Student: The target is a bacterial type II toxin-antitoxin system HicB family antitoxin, possibly just one domain: MTTKSRPKSLRLTAEVWKEGSMYTAYCRELDLASCGRTIEEAWNNLREVFQIFLKETSQKGTLKELLAEAGLMDQGDRIGRPEHFIGHLELPLPS

The starting binder is a nanobody: EVQLVESGGGLVQPGGSLRLSCAASGYTFRLYANGWYRQAPGKGREFVAAIYPGGTIDYADSVKGRFTISRDNSKNTVYLQMNSLRAEDTAVYYCAAERLGRRGERYWGQGTQVTVSS

Predicted complex (target, then binder):
């Protein structure tokens, strides 16, 4: 069990919101989603979806191309979207 | 090519049981929500049950406690065990495969008739 590949991590964005009785977890970079009865369940299910996606696309030899199309770049110790900032804007409603 | 093939429908008396099967091919089974919808005559299609990516299961309130969804990942097959059937369960039952996300990829089987009558 010898491999020459360096360990790298993949950094993705996930957001979770409630839809009816379930929470949806969504990754917009790869357009992958999951759901669960709690935020934690939805989050953990999305992690499993990522593992399945990575395995399948690696076996098909399409993983590198799909990550590049999603704008995910080699940043040294991780692959992720460069210069990616996330925040909330709070604006007053018109009176 | 995605294919969903339902089987197991039929005529059954009230209180009886049926087991529906849906054999799936042409997509990565575990990345999709796999489940069942039904459509009674003159009505819209309604959700029955689904297994979501990651294994979470959901049921419509009208079937909770009576129907059980399950799957066999090695056979790419989803099942619906329907117990304590009622006349209002009479419908065409459709197998569905949905990839959650903005692409909205959805596939339907041809449907299988379930009729509950004396």
């Amino acid at each position: 069990m010898t491999t020459k590949s360096r360990p790298k991590s993949l950094r993705l964005t996930a957001e979770v919101w409630k839809e009816g009785s379930m929470y949806t977890a969504y990754c917009r970079e790869l357009d992958l989603a999951s759901c669960g009865r709690t935020i934690e369940e939805a989050w953990n299910n999305l992690r499993e979806v990522f593992q399945i996606f990575l395995k399948e696309t690696s076996q098909k030899g399409t993983l590198k191309e799909l990550l590049a199309e999603a704008g995910l770049m080699d940043q040294g110790d991780r692959i992720g979207r460069p210069e990616h900032f996330i925040g909330h804007l709070e604006l007053p409603l018109p009176s | 090519e995605v294919q969903l093939v339902e089987s197991g429908g039929g005529l059954v008396q009230p209180g009886g049981s049926l087991r529906l099967s849906c054999a799936a091919s042409g997509y990565t089974f575990r990345l999709y929500a796999n489940g069942w919808y039904r459509q009674a005559p003159g009505k819209g299609r309604e959700f029955v049950a689904a297994i979501y990516p990651g294994g979470t299961i959901d049921y419509a309130d009208s079937v909770k406690g009576r129907f059980t969804i399950s799957r066999d990942n090695s056979k790419n097959t989803v099942y619906l065990q329907m117990n304590s059937l009622r006349a209002e369960d009479t419908a065409v039952y459709y197998c569905a495969a949905e990839r959650l996300g903005r692409r909205g990829e959805r596939y339907w089987g041809q449907g299988t008739q379930v009729t509950v009558s004396s």

Where is the site?

Tutor: It spans the target's strand residues Met22, Tyr26 and Asp31 to Gly36, loop residues Leu30 and Arg37, and a helical face from Glu41 to Glu56. Numbering is sequential along each chain, with no antibody scheme. All structures and binding changes here are computed, not measured.

Student: Should R99Y, in the binder's CDR3, be considered a gain-of-binding variant?

Tutor: Yes, a large predicted gain. The starting design has no reliable pose, whereas this mutant docks, with Tyr99 resting against target Asp31 and hydrogen-bonding to its backbone. It becomes the incumbent, our best design so far.

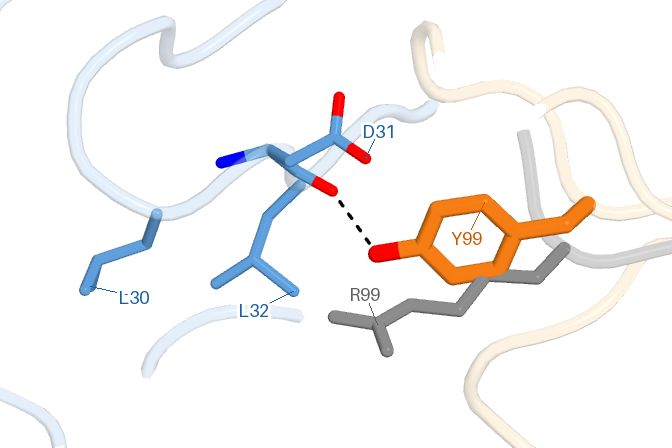
R99Y beside target Leu30, Asp31 and Leu32, with the old side chain gray, the new one orange and target residues blue. Throughout, dashed lines are the polar contacts of just the one model drawn; the text goes by what most predictions agree on, which may be fewer bonds.

Student: Is G54N+T56K, in CDR2, an upgrade over the incumbent?

Tutor: No, it's a steep predicted downgrade, with no convincing pose. Binder Thr56 packs against target Met22 and Gly36 and hydrogen-bonds to Glu41, Asn45 and the Cys35 backbone. Long lysine may not fit that niche, or asparagine may crowd the helix that Gly54 skims.

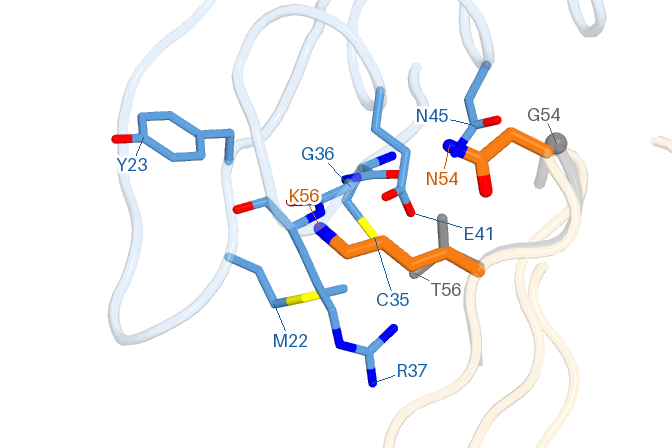
G54N+T56K laid onto the incumbent's pose, near target Met22, Cys35, Glu41 and Asn45.

Student: Is T28V+N34Q+I57D+L100M a stronger binder?

Tutor: Yes, it's predicted to be stronger. In CDR3, flexible Met100 covers target Ala33, Ser34 and Cys35, where leucine reaches only Ser34. In CDR2, Asp57 keeps a backbone hydrogen bond to target Arg37 and adds a salt bridge, while binder Asp58 loses its own. In CDR1, Val28 still touches target Glu56 without threonine's hydrogen bond, and position 34 has no lasting contact either way. Binder Pro53 also gains a backbone hydrogen bond to target Ser34 and packing against Val49. All four replacements carry forward, though none can be credited alone.

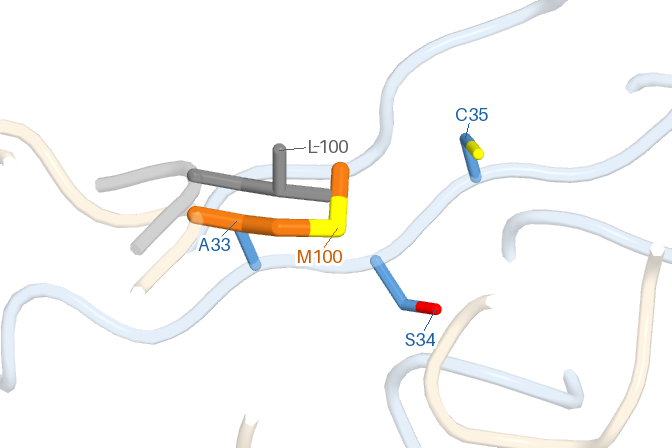
L100M beside target Ala33, Ser34 and Cys35.

Student: Categorise V28I+R30K, in CDR1: affinity-enhancing, reducing or neutral.

Tutor: Strongly affinity-reducing, by prediction. Ile28 touches target Glu56 as valine does. Lys30 stays against target Ile52 but loses arginine's salt bridge to Glu48, perhaps because it lacks the reach and broad guanidinium group.

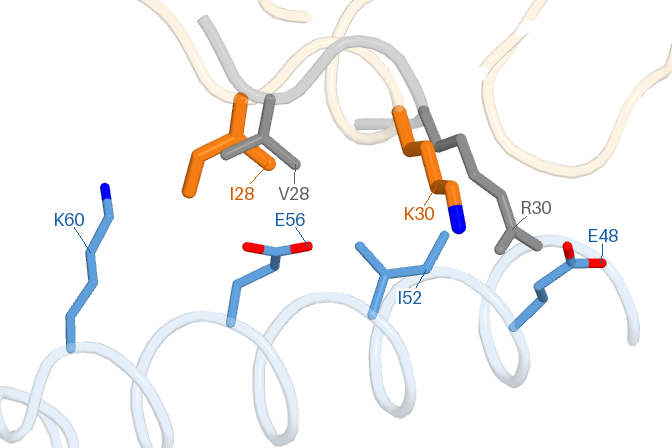
V28I+R30K near target Glu48, Ile52 and Glu56.

Student: True or false: L31K+G101R would boost affinity.

Tutor: False; predicted affinity falls sharply, and no pose is dependable. Binder Leu31 lies on target Val49 and Ile52, a greasy patch that probably suits a charge poorly. Arginine also adds bulk where Gly101 just grazes target Tyr26, Asp31 and Ala33.

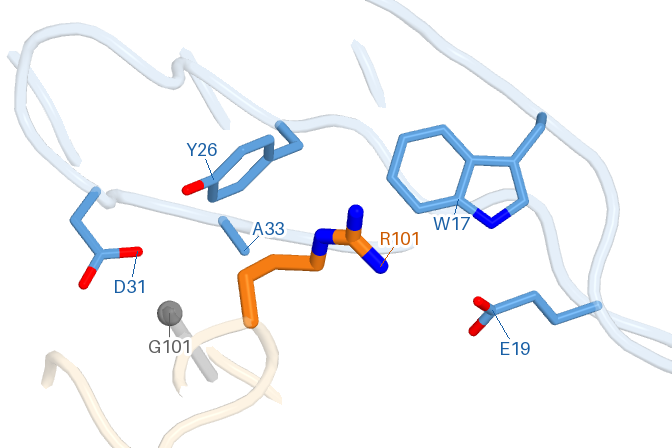
G101R near target Tyr26, Asp31 and Ala33.

Student: Does R103K, in CDR3, count as a gain-of-binding variant?

Tutor: No, predicted binding is about level. Either residue hydrogen-bonds to target Asp31 through its own backbone, which probably explains the tolerance. The incumbent keeps Arg103.

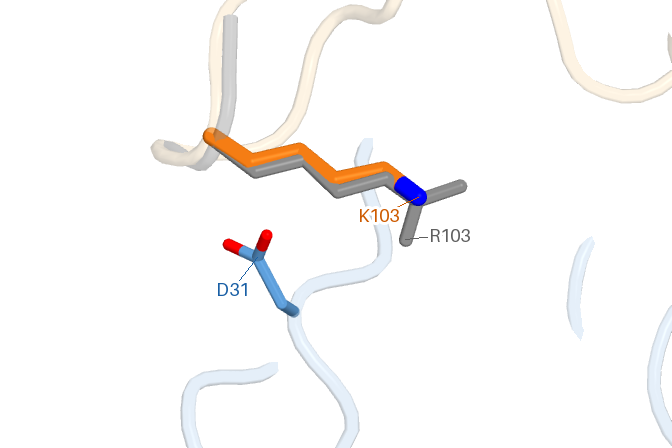
R103K beside target Asp31.

Student: Is L31M+D57E an upgrade?

Tutor: Yes, a predicted upgrade, and the new incumbent. Binder Met31 keeps target Ile52 and trades Val49 for Phe53, an aromatic partner of the kind methionine often suits. Glu57 retains the backbone hydrogen bond to target Arg37 but drops the salt bridge, so that bridge seems dispensable. The replacements' separate effects are unknown.

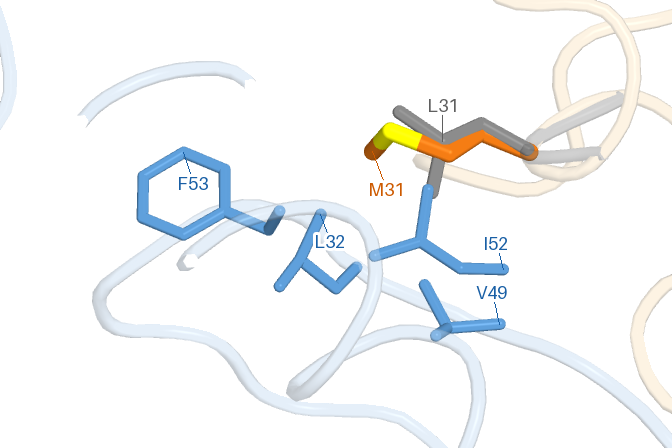
L31M among target Leu32, Val49, Ile52 and Phe53.

Student: Is D58W, in CDR2, a stronger binder?

Tutor: No, it's predicted to be much weaker. Asp58 hardly reaches target Arg37, while tryptophan presses against Ser21, Met22 and Arg37. Meanwhile, binder Tyr99 loses its packing on target Asp31. The big ring may shift the whole binder, so added contact need not help.

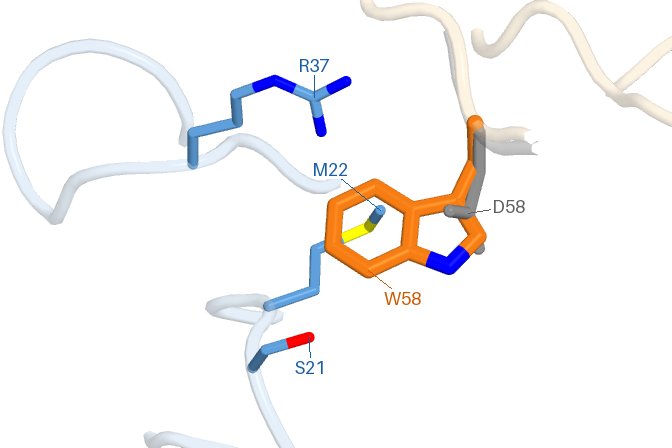
D58W beside target Ser21, Met22 and Arg37.

Student: How would you categorise Y99R+M100L?

Tutor: These reversions are strongly affinity-reducing in the prediction. Arg99 keeps the hydrogen bond to target Asp31's backbone and even adds a salt bridge, but loses tyrosine's packing. Leu100 keeps target Ala33 and Ser34 but misses Cys35. Close fit seems to matter more here than pairing charges.

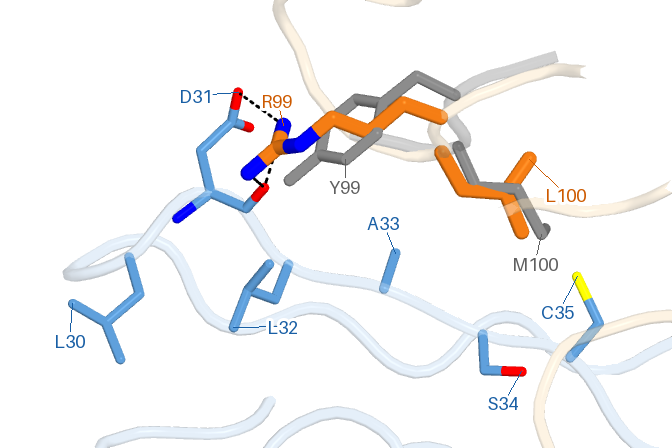
Y99R+M100L along target Leu30 to Cys35.

Student: True or false: Y52F, in CDR2, would raise affinity.

Tutor: False; predicted affinity stays about level. Both rings sit against target Met22 and Cys35, so the hydroxyl appears unnecessary. The incumbent keeps Tyr52.

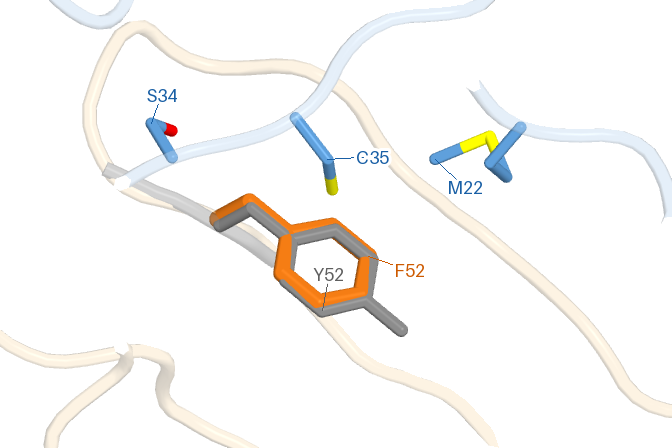
Y52F beside target Met22, Ser34 and Cys35.

Student: Should R30E+T56V be considered a gain-of-binding variant?

Tutor: No, it's predicted to lose binding. Glu30 still touches target Ile52, but places a negative charge near Glu48 instead of a salt bridge. Valine has threonine's shape without the hydroxyl, so Val56 stays against target Met22 and Glu41 while losing Gly36 and the hydrogen bonds to Cys35, Glu41 and Asn45.

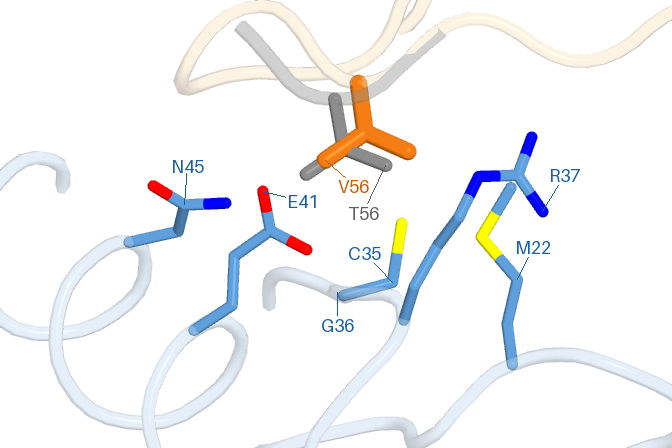
T56V near target Met22, Cys35, Glu41 and Asn45.

Student: Is G55F+G101Y+R102I+R103K an upgrade over the incumbent?

Tutor: No, it's a major predicted downgrade, without a credible pose. Rings replace Gly55, which brushes target Asn45, and Gly101, possibly crowding the interface or straining the loops. Also replaced is Arg102, which leans on target Tyr26 and bonds through its backbone to Asp31. R103K was neutral earlier, so the other three are likelier causes.

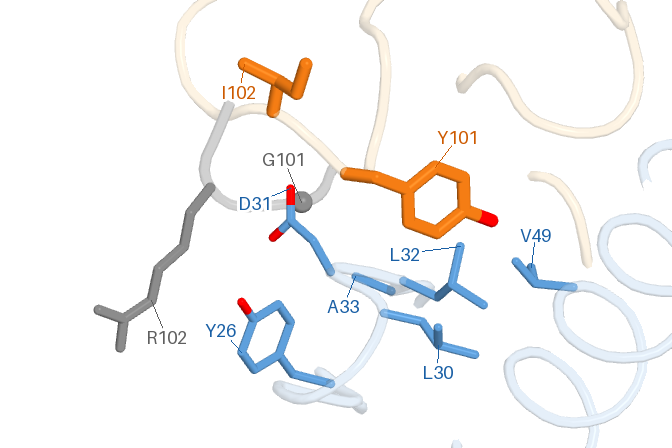
G101Y+R102I, with the mutant laid onto the incumbent's pose, near target Tyr26, Asp31 and Ala33.

Student: Does Y99K+M100F make a stronger binder?

Tutor: No, a far weaker one by prediction, and its placement is uncertain. Lysine lacks the ring that meets target Asp31, and rigid phenylalanine may not follow target Ala33 to Cys35 as methionine does.

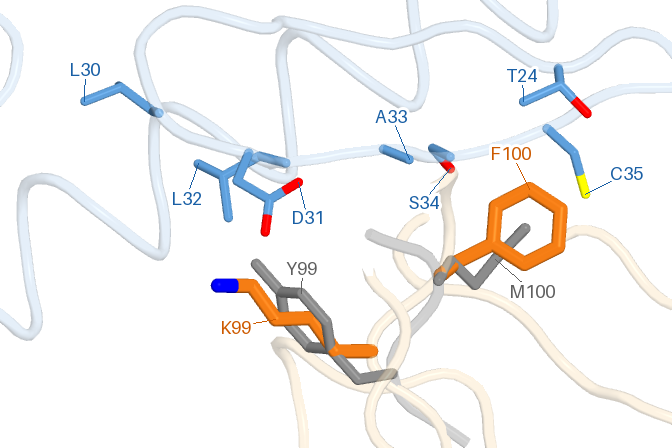
Y99K+M100F near target Asp31 to Cys35.

Student: Which category fits Y99H+R103L?

Tutor: Affinity-reducing, by a wide predicted margin. Smaller His99 only grazes target Asp31 and Leu32, losing tyrosine's hydrogen bond and packing. Leu103 keeps its backbone bond to Asp31 and adds packing there, so position 99 is the likelier cause.

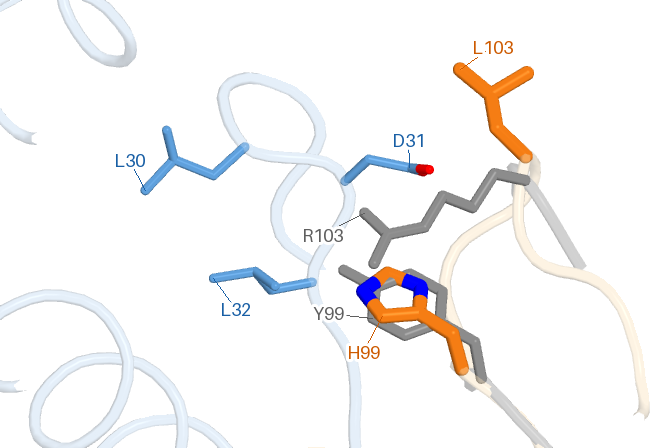
Y99H+R103L beside target Leu30, Asp31 and Leu32.

Student: True or false: R30Y+Y52H+G54R+Y99F would boost affinity.

Tutor: False; predicted affinity drops steeply, leaving no trustworthy pose. Tyr30 cannot form a salt bridge with target Glu48, His52 offers Met22 and Cys35 a more polar ring, Arg54 adds bulk beside the target's helix, and Phe99 has no hydroxyl to offer Asp31. Any could contribute.

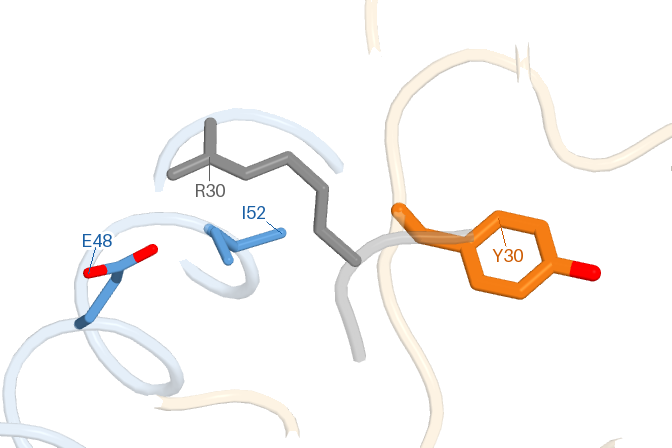
R30Y, with the mutant laid onto the incumbent's pose, near target Glu48 and Ile52.

Student: Is G54A+D58G a gain-of-binding variant?

Tutor: No, the predicted loss is large, with no reliable docking. The incumbent's contacts hardly explain it: Gly54 just skims target Asn45 and Glu48, and Asp58 skims Arg37. Perhaps position 54 needs glycine's compactness or backbone freedom, or Gly58 loosens CDR2.

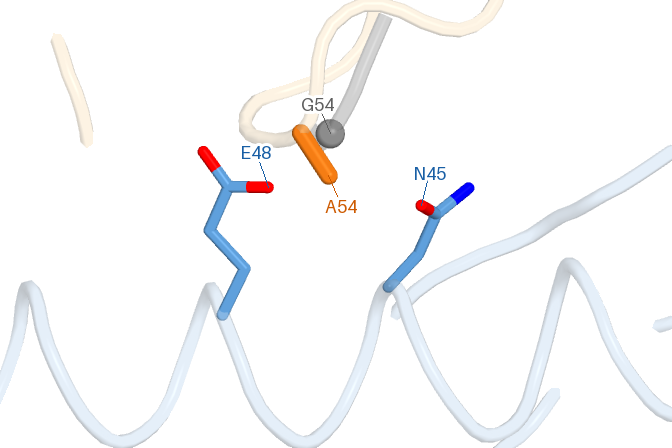
G54A beside target Asn45 and Glu48.

Student: Would R30S+R103K be an upgrade?

Tutor: No, it's a predicted downgrade. Short Ser30 loses the salt bridge to target Glu48 and scarcely reaches Ile52. Lys103 keeps its backbone bond to target Asp31 and was neutral alone, which points to the loss of Arg30.

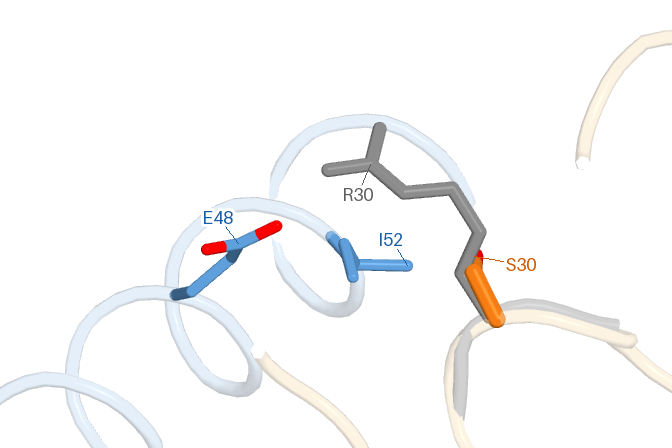
R30S near target Glu48 and Ile52.

Student: Is G54P+G55R+Y99N+R103F a stronger binder?

Tutor: No, it's predicted to be far weaker, with no convincing pose. Proline and arginine may distort the glycine turn beside target Asn45, while Asn99 and Phe103 alter two of the binder's contacts with target Asp31. The effects cannot be separated.

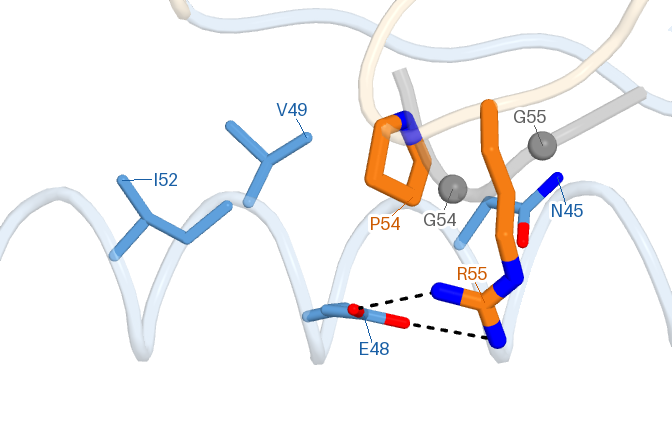
G54P+G55R near target Asn45, Glu48, Val49 and Ile52.

Student: Categorise V28A+T56V.

Tutor: Strongly affinity-reducing, as predicted. Ala28 still touches target Glu56. Val56 packs against target Met22, Cys35 and Glu41, but again lacks threonine's hydrogen bonds, and binder Pro53 loses its backbone bond to target Ser34. That suggests CDR2 sits less securely, though Ala28 may contribute.

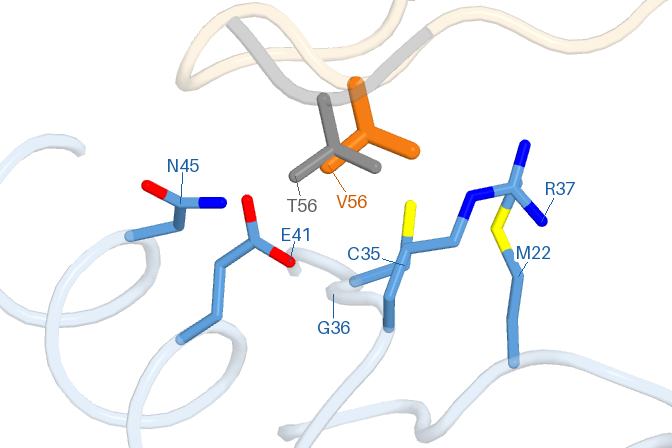
T56V among target Met22, Cys35, Gly36, Glu41 and Asn45.

Student: Which design comes out best?

Tutor: The one carrying T28V+L31M+N34Q+I57E+R99Y+L100M. It is predicted to bind far better than the start, with moderate confidence in its interface.

Its sequence is: EVQLVESGGGLVQPGGSLRLSCAASGYVFRMYAQGWYRQAPGKGREFVAAIYPGGTEDYADSVKGRFTISRDNSKNTVYLQMNSLRAEDTAVYYCAAEYMGRRGERYWGQGTQVTVSS

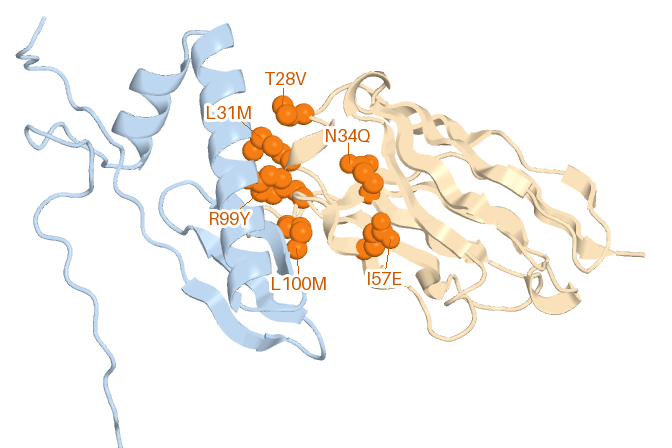
The whole final complex, with the target pale blue, the binder pale orange and side chains that differ from the start as orange spheres.

Student: What does this target want from a binder?

Tutor: Along the target's strand, the predictions favor Tyr99 against Asp31, the only gain traced to a single replacement, and flexible Met100 across Ala33 to Cys35. They favor an aromatic ring at binder position 52 against target Met22 and Cys35, and Thr56's hydroxyl bonding to Cys35, Glu41 and Asn45. On the target's helix, they favor Arg30 pairing with Glu48, hydrophobic Met31 against Ile52 and Phe53, and Val28 beside Glu56.

Backbone hydrogen bonds complete the interface, from binder Pro53 to target Ser34, Glu57 to Arg37, and Arg102 and Arg103 to Asp31. Lysine also serves at 103.

The predictions disfavor tryptophan at binder position 58. They also argue against charge at 31, giving up Arg30, Thr56 or Tyr99, and replacing the glycines at 54, 55 and 101, although that evidence comes mostly from combined replacements.